# Binder review: a Prosthecochloris major paralogous domain protein

The surface covered by this 68-residue minibinder combines exposed strand backbone, aromatic and aliphatic side chains, and scattered charges. It belongs to the target, a Fibrobacter succinogenes major paralogous domain-containing protein from Prosthecochloris, of which the sequence here may represent one domain.

Target sequence: MDTVTIGNQVWMAANLNVTCFRNGEPITEICDPNQWRHHASPGCCTFPGQNTAECGCLYNWYAINDPRGLAPEGWRIPTEEDWQELVDHLGGHDTAGGPLKQNNRDHWKSPNAGATNHSGFTALPAGMRTLYGDYMYQQTHSYYWTASQLNQKLACVFSLNYFGPGIQKTGFPLGTGASIRCLKA

Starting binder: MKKEIIIEIKKETYKNFEGKEIEAYVISFKLFEDGKLKYPLELKVFLRDNEEVKEKLKDIFEIAKSKL

Predicted starting complex, target first:
């Protein structure tokens, strides 16, 4: 597993692409949008046309909260606080997206503003899957789940985009599909 | 010490993978303390009816209140 050290943190160098929980049980892959919308249990999917070796899978938040363990042995799903520490280390919300984003033109829509990848994090614009099962924002946005809920219906997400050098904190419904980047435990 | 909350609501139209246009409300709030940004949250929701809009706005207001 390739890793990158940023400040005091060791991150996986790629988005999570596991299809089984740590105990070996498969994560349900949900292709049908109607099943995605109504599914309040762990699920994953692949953004159509994306290379999962590069971009990883999309997971709903129920997979993160599952006691079978989503993160590989020795790794964990970062909290909101873990992401905030990373952001603060890289210069704060207005600029931290630059050192986080991949800085070539193979994936990000132009201008990929401010991108340097100086941290080595190599964020890719894998997009997301809405609660209704629609796939959105490929090539334009990264969305990373945290292990932190904002309330009973929403969990915290950090996002990057092609048009600015910042990183934003947002909230998604728990059934939304987003990327996961693991942090060493 | 001054605490300020700015809440913005804007409507955006997106195309999904199949080319269908989807309307969404983007709701954000920013908390400032003494002019310094503390908690930037942007809730991006893909809403199809008024009841979902009301519920998500309620969620944002509750989150914002909890941060004051």
């Amino acid at each position: 597993m390739d890793t990158v050290t940023i400040g005091n943190q060791v991150w996986m160098a790629a988005n999570l692409n596991v299809t089984c929980f740590r105990n070996g049980e498969p994560i349900t892959e949900i292709c049908d949008p109607n099943q995605w919308r109504h599914h309040a249990s762990p699920g994953c999917c692949t953004f159509p046309g994306q290379n999962t070796a590069e971009c990883g899978c999309l997971y709903n938040w129920y997979a993160i909260n599952d006691p079978r363990g989503l993160a590989p042995e020795g790794w964990r799903i970062p909290t909101e606080e873990d992401w905030q520490e990373l952001v603060d280390h890289l210069g704060g919300h207005d600029t931290a997206g630059g050192p986080l984003k991949q800085n070539n033109r193979d994936h990000w829509k132009s201008p990929n503003a401010g991108a340097t990848n100086h941290s080595g994090f190599t964020a890719l614009p894998a997009g997301m899957r809405t609660l209704y099962g629609d796939y959105m924002y490929q090539q334009t946005h990264s969305y990373y789940w945290t292990a932190s809920q904002l309330n009973q219906k929403l969990a915290c997400v950090f996002s990057l985009n092609y048009f600015g050098p910042g990183i934003q904190k947002t909230g998604f419904p728990l059934g939304t599909g987003a990327s996961i980047r693991c942090l060493k435990a | 010490m001054k605490k300020e909350i700015i809440i913005e609501i804007k409507k955006e139209t997106y195309k999904n993978f199949e080319g269908k246009e989807i309307e969404a409300y983007v709701i954000s709030f920013k908390l400032f303390e003494d002019g310094k940004l503390k908690y930037p949250l942007e809730l991006k929701v893909f809403l199809r009816d008024n009841e979902e809009v009301k519920e998500k706005l309620k969620d944002i207001f509750e989150i914002a209140k909890s941060k004051l």

At the start, the binder's third strand runs along target K169 to G171, its first strand and the following loop meet target D134 to Y137, and its helix faces target L150 to K153. All structures and binding effects here come from computation, not measurement. Each mutant is built on, and compared with, the best design so far, called the working design. Substitutions are always in the binder.

## 1. F17H and Y39L

With F17H and Y39L, the predicted call is essentially unchanged binding. In the binder's loop, H17 keeps the phenylalanine's packing against target F47 and P48 and its backbone hydrogen bond to target Y135, and also packs against that tyrosine. On the third strand, L39 gives up the hydrogen bond to target E80 and the contact with target K169. New salt bridges, from binder E52 to target R37 and binder D59 to target K153, may compensate. The starting binder remains the working design.

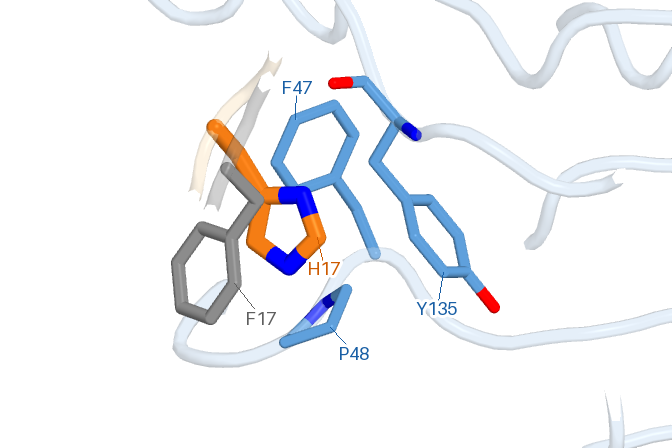
F17H beside target F47, P48 and Y135, with the old side chain gray, the new one orange and target residues blue. Only one of the repeated predictions is pictured each time, with dashes for its possible hydrogen bonds; the description keeps to bonds found in a majority of the models.

## 2. N16W and E52L

The verdict on N16W with E52L is neutral for predicted binding. On the first strand, W16 trades a hydrogen bond to target D134 for packing on target M136, while neighboring binder Y14 loses its packing on target M136 and Y137. In the helix, L52 cannot reproduce the glutamate's hydrogen bond to target Y132. Gains and losses appear to cancel, and neither substitution is kept.

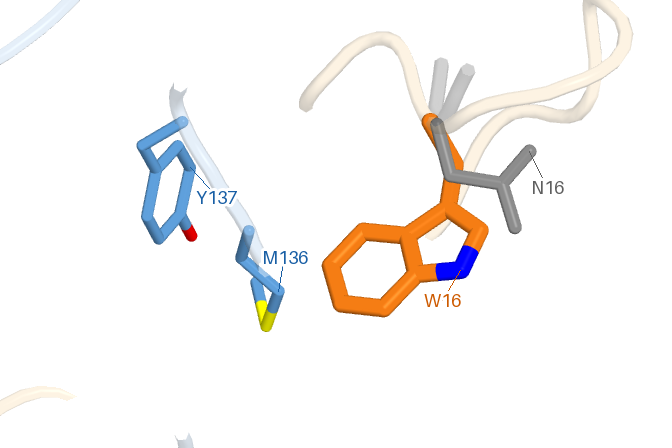
N16W near target M136 and Y137, with the old binder superimposed on the new pose.

## 3. L43V, K56G and D59N

The outcome of L43V, K56G and D59N is a predicted gain in binding. V43, on the third strand, still packs on target L154 but no longer on G171, whose backbone now hydrogen bonds to that of binder E42. A shorter side chain that favors strands may let the backbones pair more closely.

In the helix, G56 removes a lysine that only grazed the target. N59 exchanges a hydrogen bond to target N151 for packing on L154, and binder E62 takes up bonding to N151. The credit cannot be divided, and all three substitutions enter the working design.

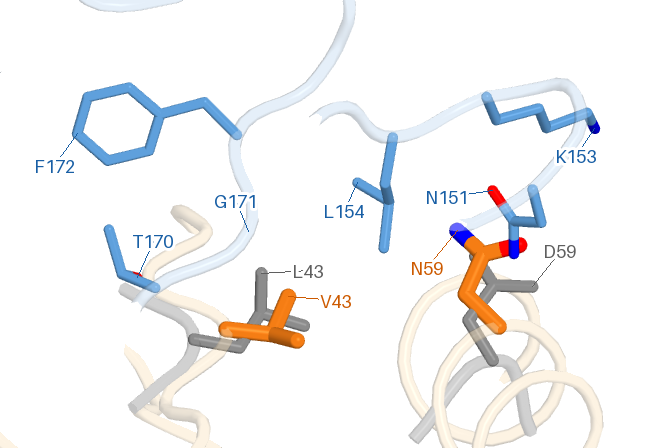
L43V and D59N among target N151, K153, L154, T170, G171 and F172.

## 4. K15L, R48M and I63M

The expected effect of K15L, R48M and I63M on affinity is detrimental. No reliable pose emerges, so only the former contacts can guide interpretation. Binder K15 hardly reached target M136, and I63 packed from the helix onto target L150. R48, in a binder loop, lay against target Y132 and formed a salt bridge with D134. Methionine cannot supply that charge, making R48M a plausible but unisolated cause.

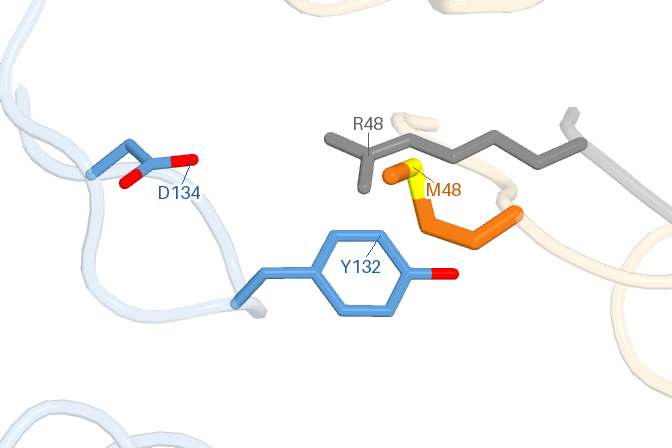
R48M with target Y132 and D134.

## 5. F17Y and F46R

F17Y with F46R is predicted to reduce binding. Y17 preserves the phenylalanine's contacts. On the third strand, R46 gains a salt bridge to target D134 and still touches Y132, but loses the ring's packing on target T130 and M136. Binder R48 also comes off target Y132. The likely lesson is that a second arginine near D134 does not repay the loss of nonpolar packing. The pair is dropped.

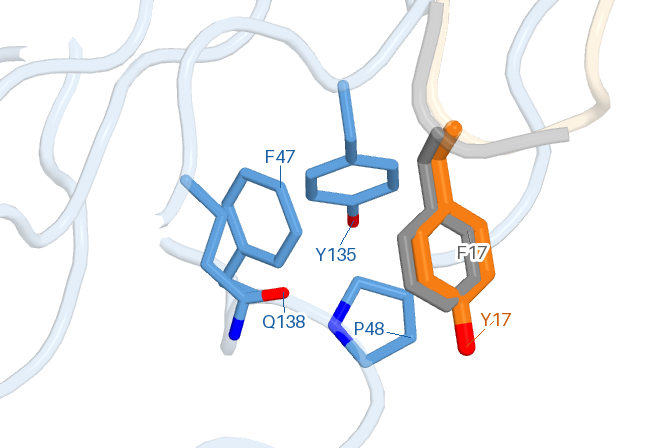
F17Y beside target F47, P48, Y135 and Q138.

## 6. K44V and F46L

K44V with F46L proves strongly destabilizing for modelled binding, and the complex cannot be placed with confidence. Both sit on the third strand, where K44 lay against target Y137 and F46 covered target T130, Y132 and M136. Valine has less reach than lysine, and leucine lacks a flat ring, so together they may leave this patch poorly covered.

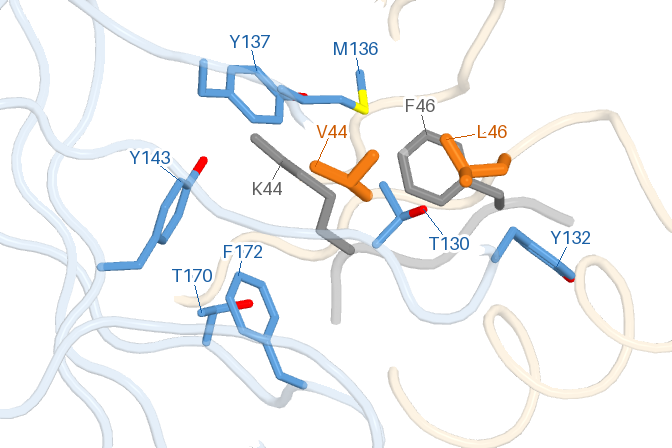
F46L and K44V near target T130, Y132, M136, Y137, T170 and F172.

## 7. F17G, P40Y and R48V

F17G, P40Y and R48V bring a predicted loss of binding, with no dependable pose. Glycine removes the binder ring that rested on target F47, P48 and Y135, and may loosen the loop. Valine cannot make the arginine's salt bridge to target D134. Binder P40 only brushed target K169, though replacing it could alter the strand's shape. Any of these could contribute.

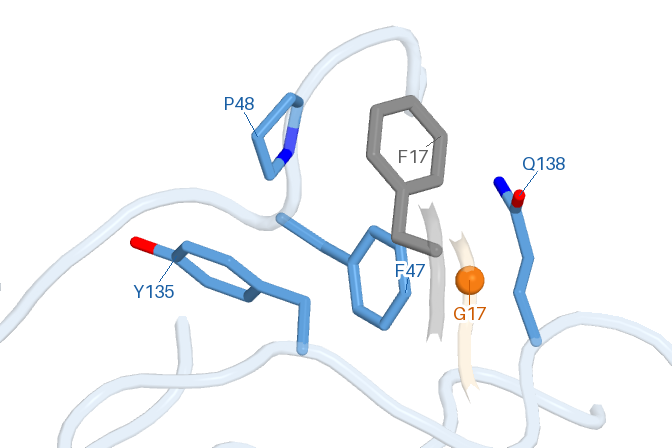
F17G with target F47, P48, Y135 and Q138.

## 8. L41E, R48F and N59D

For affinity, L41E, R48F and N59D are expected to be very detrimental, and the binder's position becomes uncertain. L41 packed from the third strand against target L150, K169 and T170, where a partly buried carboxylate would probably be costly. F48 forfeits the charge that paired with target D134. N59D replaces a residue packed on target L154 with the starting aspartate, which did support a bound pose in that earlier setting.

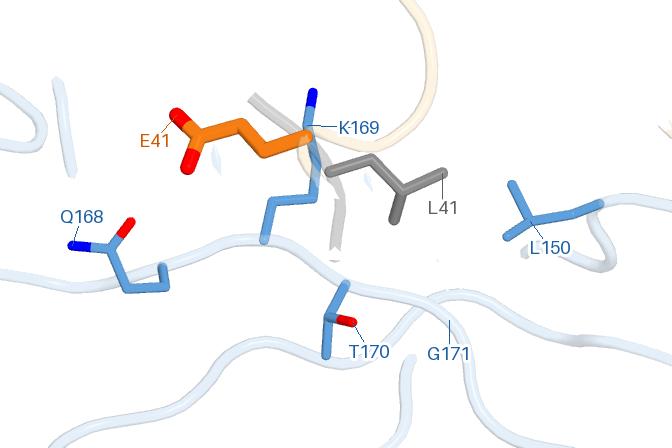
L41E against target L150 and Q168 to G171.

## 9. N16W and N59E

The predicted call for N16W with N59E is much weaker binding, without a trustworthy pose. Tryptophan replaces the binder's hydrogen-bonding partner for target D134, and glutamate puts a longer, charged side chain where N59 met target L154. N16W was tolerated in mutant 2, so suspicion falls on N59E or the combination, although the background has also changed.

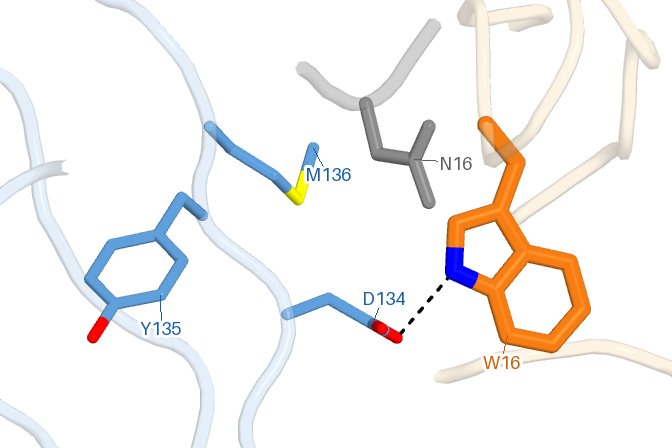
N16W near target D134, Y135 and M136.

## 10. N16H, L41K and E62M

N16H, L41K and E62M are judged strongly destabilizing for predicted binding, and no arrangement of the complex is convincing. Histidine may not reproduce the bond from binder N16 to target D134, and methionine cannot replace the one from binder E62 to target N151. K41 brings a positive charge beside target K169 and nonpolar L150. Both charges have now fared badly at binder position 41, though always alongside other substitutions.

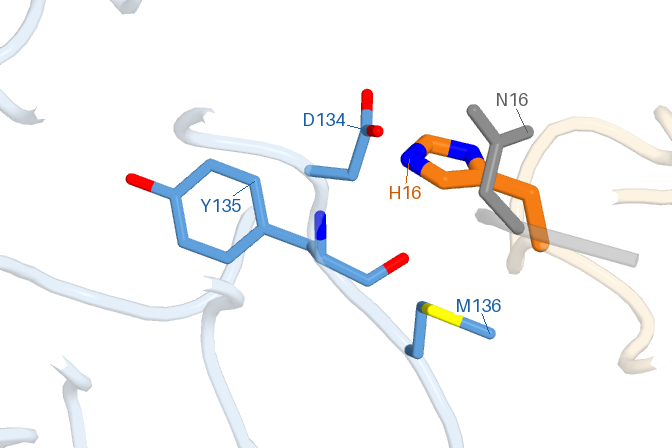
N16H near target D134, Y135 and M136, with the mutant superimposed on the earlier design's pose.

## 11. L41V and V43I

The result of L41V with V43I is a computed loss of binding. V41 is apparently too short to match leucine's packing on target L150, K169 and T170, and only skims T170 and G171. I43 retains contact with target L154, but the backbone bond between binder E42 and target G171 disappears. That bond was also absent with leucine at 43, which suggests that side-chain size here affects strand pairing.

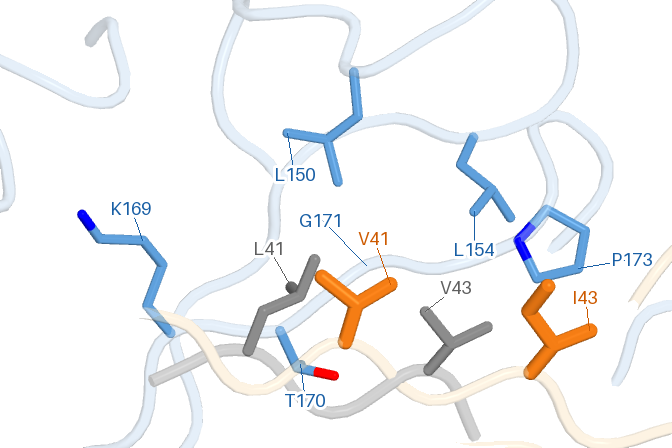
L41V and V43I among target L150, L154, K169, T170, G171 and P173.

## 12. F17N and F46W

No real effect on affinity is expected from F17N with F46W. N17 loses target P48 but keeps contact with F47 and Y135, including the backbone bond, so a ring is apparently not essential here. W46 stays on target T130 and Y132 and exchanges M136 for M128. Its tolerance, unlike the mutants carrying arginine or leucine, fits a preference for an aromatic at binder position 46. The working design is unchanged.

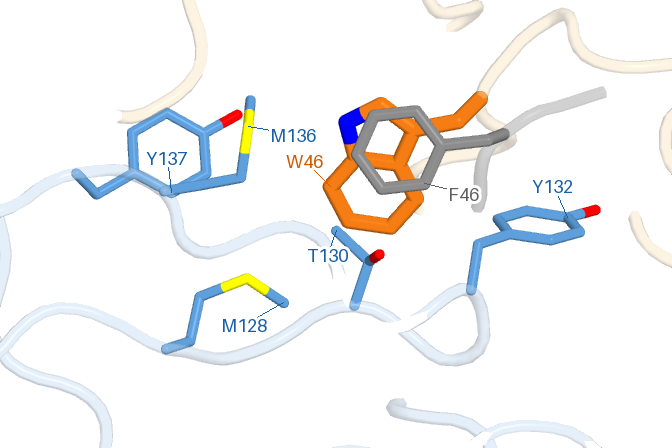
F46W with target M128, T130, Y132, M136 and Y137.

## 13. Y39H and E42R

Y39H with E42R is predicted to weaken binding. H39 does not sustain the tyrosine's packing on target K169. R42 keeps the backbone pairing with target K169 and G171 but loses the bond to T170, and its charge may be unwelcome near that lysine. A new backbone bond from binder K44 to target G171 does not appear to compensate.

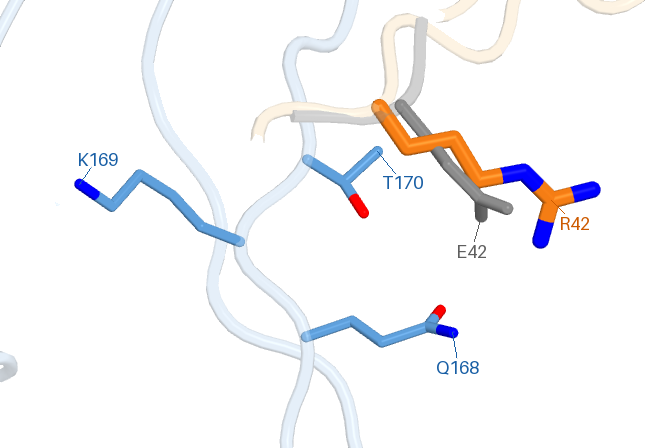
E42R beside target Q168, K169 and T170.

## 14. L41F, E42P and E55D

The computed verdict on L41F, E42P and E55D is destabilizing for binding. Proline has no backbone NH to donate, and P42 loses the pairing with target K169 and G171, keeping only a bond to T170. F41 still packs on target K169 and T170 but misses L150. In the helix, the shorter D55 loses the salt bridge to target K153. Each loss could matter, and the working design stands.

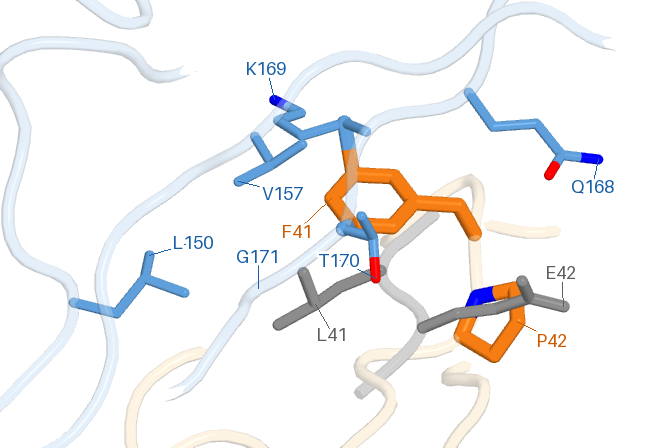
L41F and E42P near target L150, V157 and Q168 to G171.

## 15. F17Y and K44P

The outcome of F17Y with K44P is a large predicted gain in binding. Y17 again preserves the phenylalanine's contacts. P44 leaves the lysine's site on target Y137 and packs on target T170 and F172, while binder P40 gains contact with target H93.

Unlike proline at 42, this one leaves the backbone pairing with target K169 and G171 intact, although the bond to T170 goes. Its compact ring may fit the surface and stiffen the strand. The contacts point toward K44P, but it is never tested alone. Both substitutions join the working design.

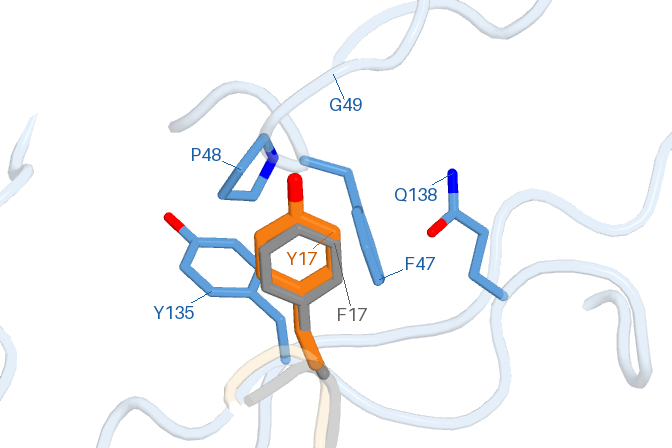
F17Y with target F47, P48, G49, Y135 and Q138.

## 16. Y14E and E42Q

The expected effect of Y14E with E42Q on affinity is beneficial. On the first strand, E14 packs on target Y137 as the tyrosine did. Q42 retains the backbone pairing but loses contact with target Q168. Elsewhere, binder I22 gains packing on target D134, and binder I63 on target L154. The substituted residues' own contacts do not explain the improvement. Both are carried forward.

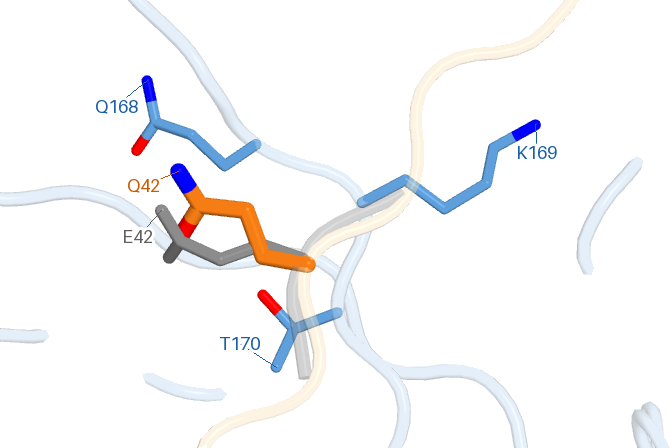
E42Q beside target Q168, K169 and T170.

## 17. Y39H and E55S

For Y39H with E55S, the predicted call is sharply reduced binding. H39 loses the tyrosine's hydrogen bond to target E80 and its packing on E80 and K169. S55 offers target K153 a hydrogen bond in place of a salt bridge. Binder Q42 also loses its backbone bond to target K169, and P44 its packing on target T170, suggesting that the strand shifts. Neither substitution is kept.

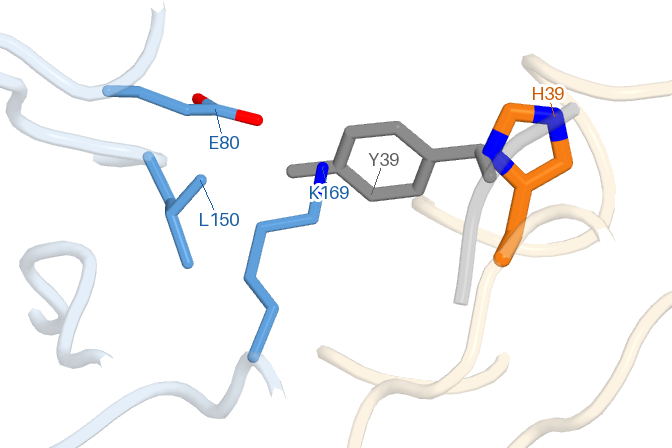
Y39H near target E80, L150 and K169.

## The final design and what the target favors

The best design is mutant 16, carrying Y14E, F17Y, E42Q, L43V, K44P, K56G and D59N. It has a confidently modelled interface and is predicted to bind far better than the starting binder.

Final binder: MKKEIIIEIKKETEKNYEGKEIEAYVISFKLFEDGKLKYPLQVPVFLRDNEEVKEGLKNIFEIAKSKL

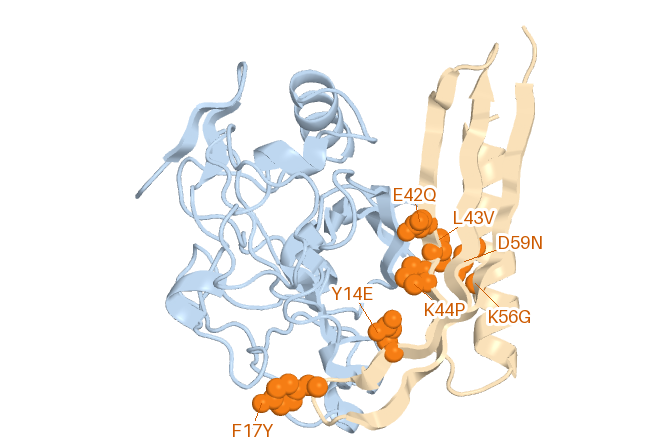
The final complex, with the target pale blue, the binder pale orange and side chains that differ from the start as orange spheres.

The predictions favor a third strand whose position 42 pairs with the backbone of target K169 and G171. Around it, they favor binder L41 against target L150, a small V43 against L154, P44 against T170 and F172, and an aromatic at 46 over the patch around T130.

At the edges, they favor binder R48 paired with target D134, E55 with K153, Y39 with E80, and a neutral N59 near N151 and L154. Binder position 17 accepts several side chains while keeping its backbone bond to target Y135.

The substitutions to avoid, on this evidence, are charged or shorter residues at binder position 41, proline at 42, nonaromatic residues at 46, nonpolar residues at 48, shorter residues at 55 and histidine at 39. All these preferences are inferred from substitutions made in combination.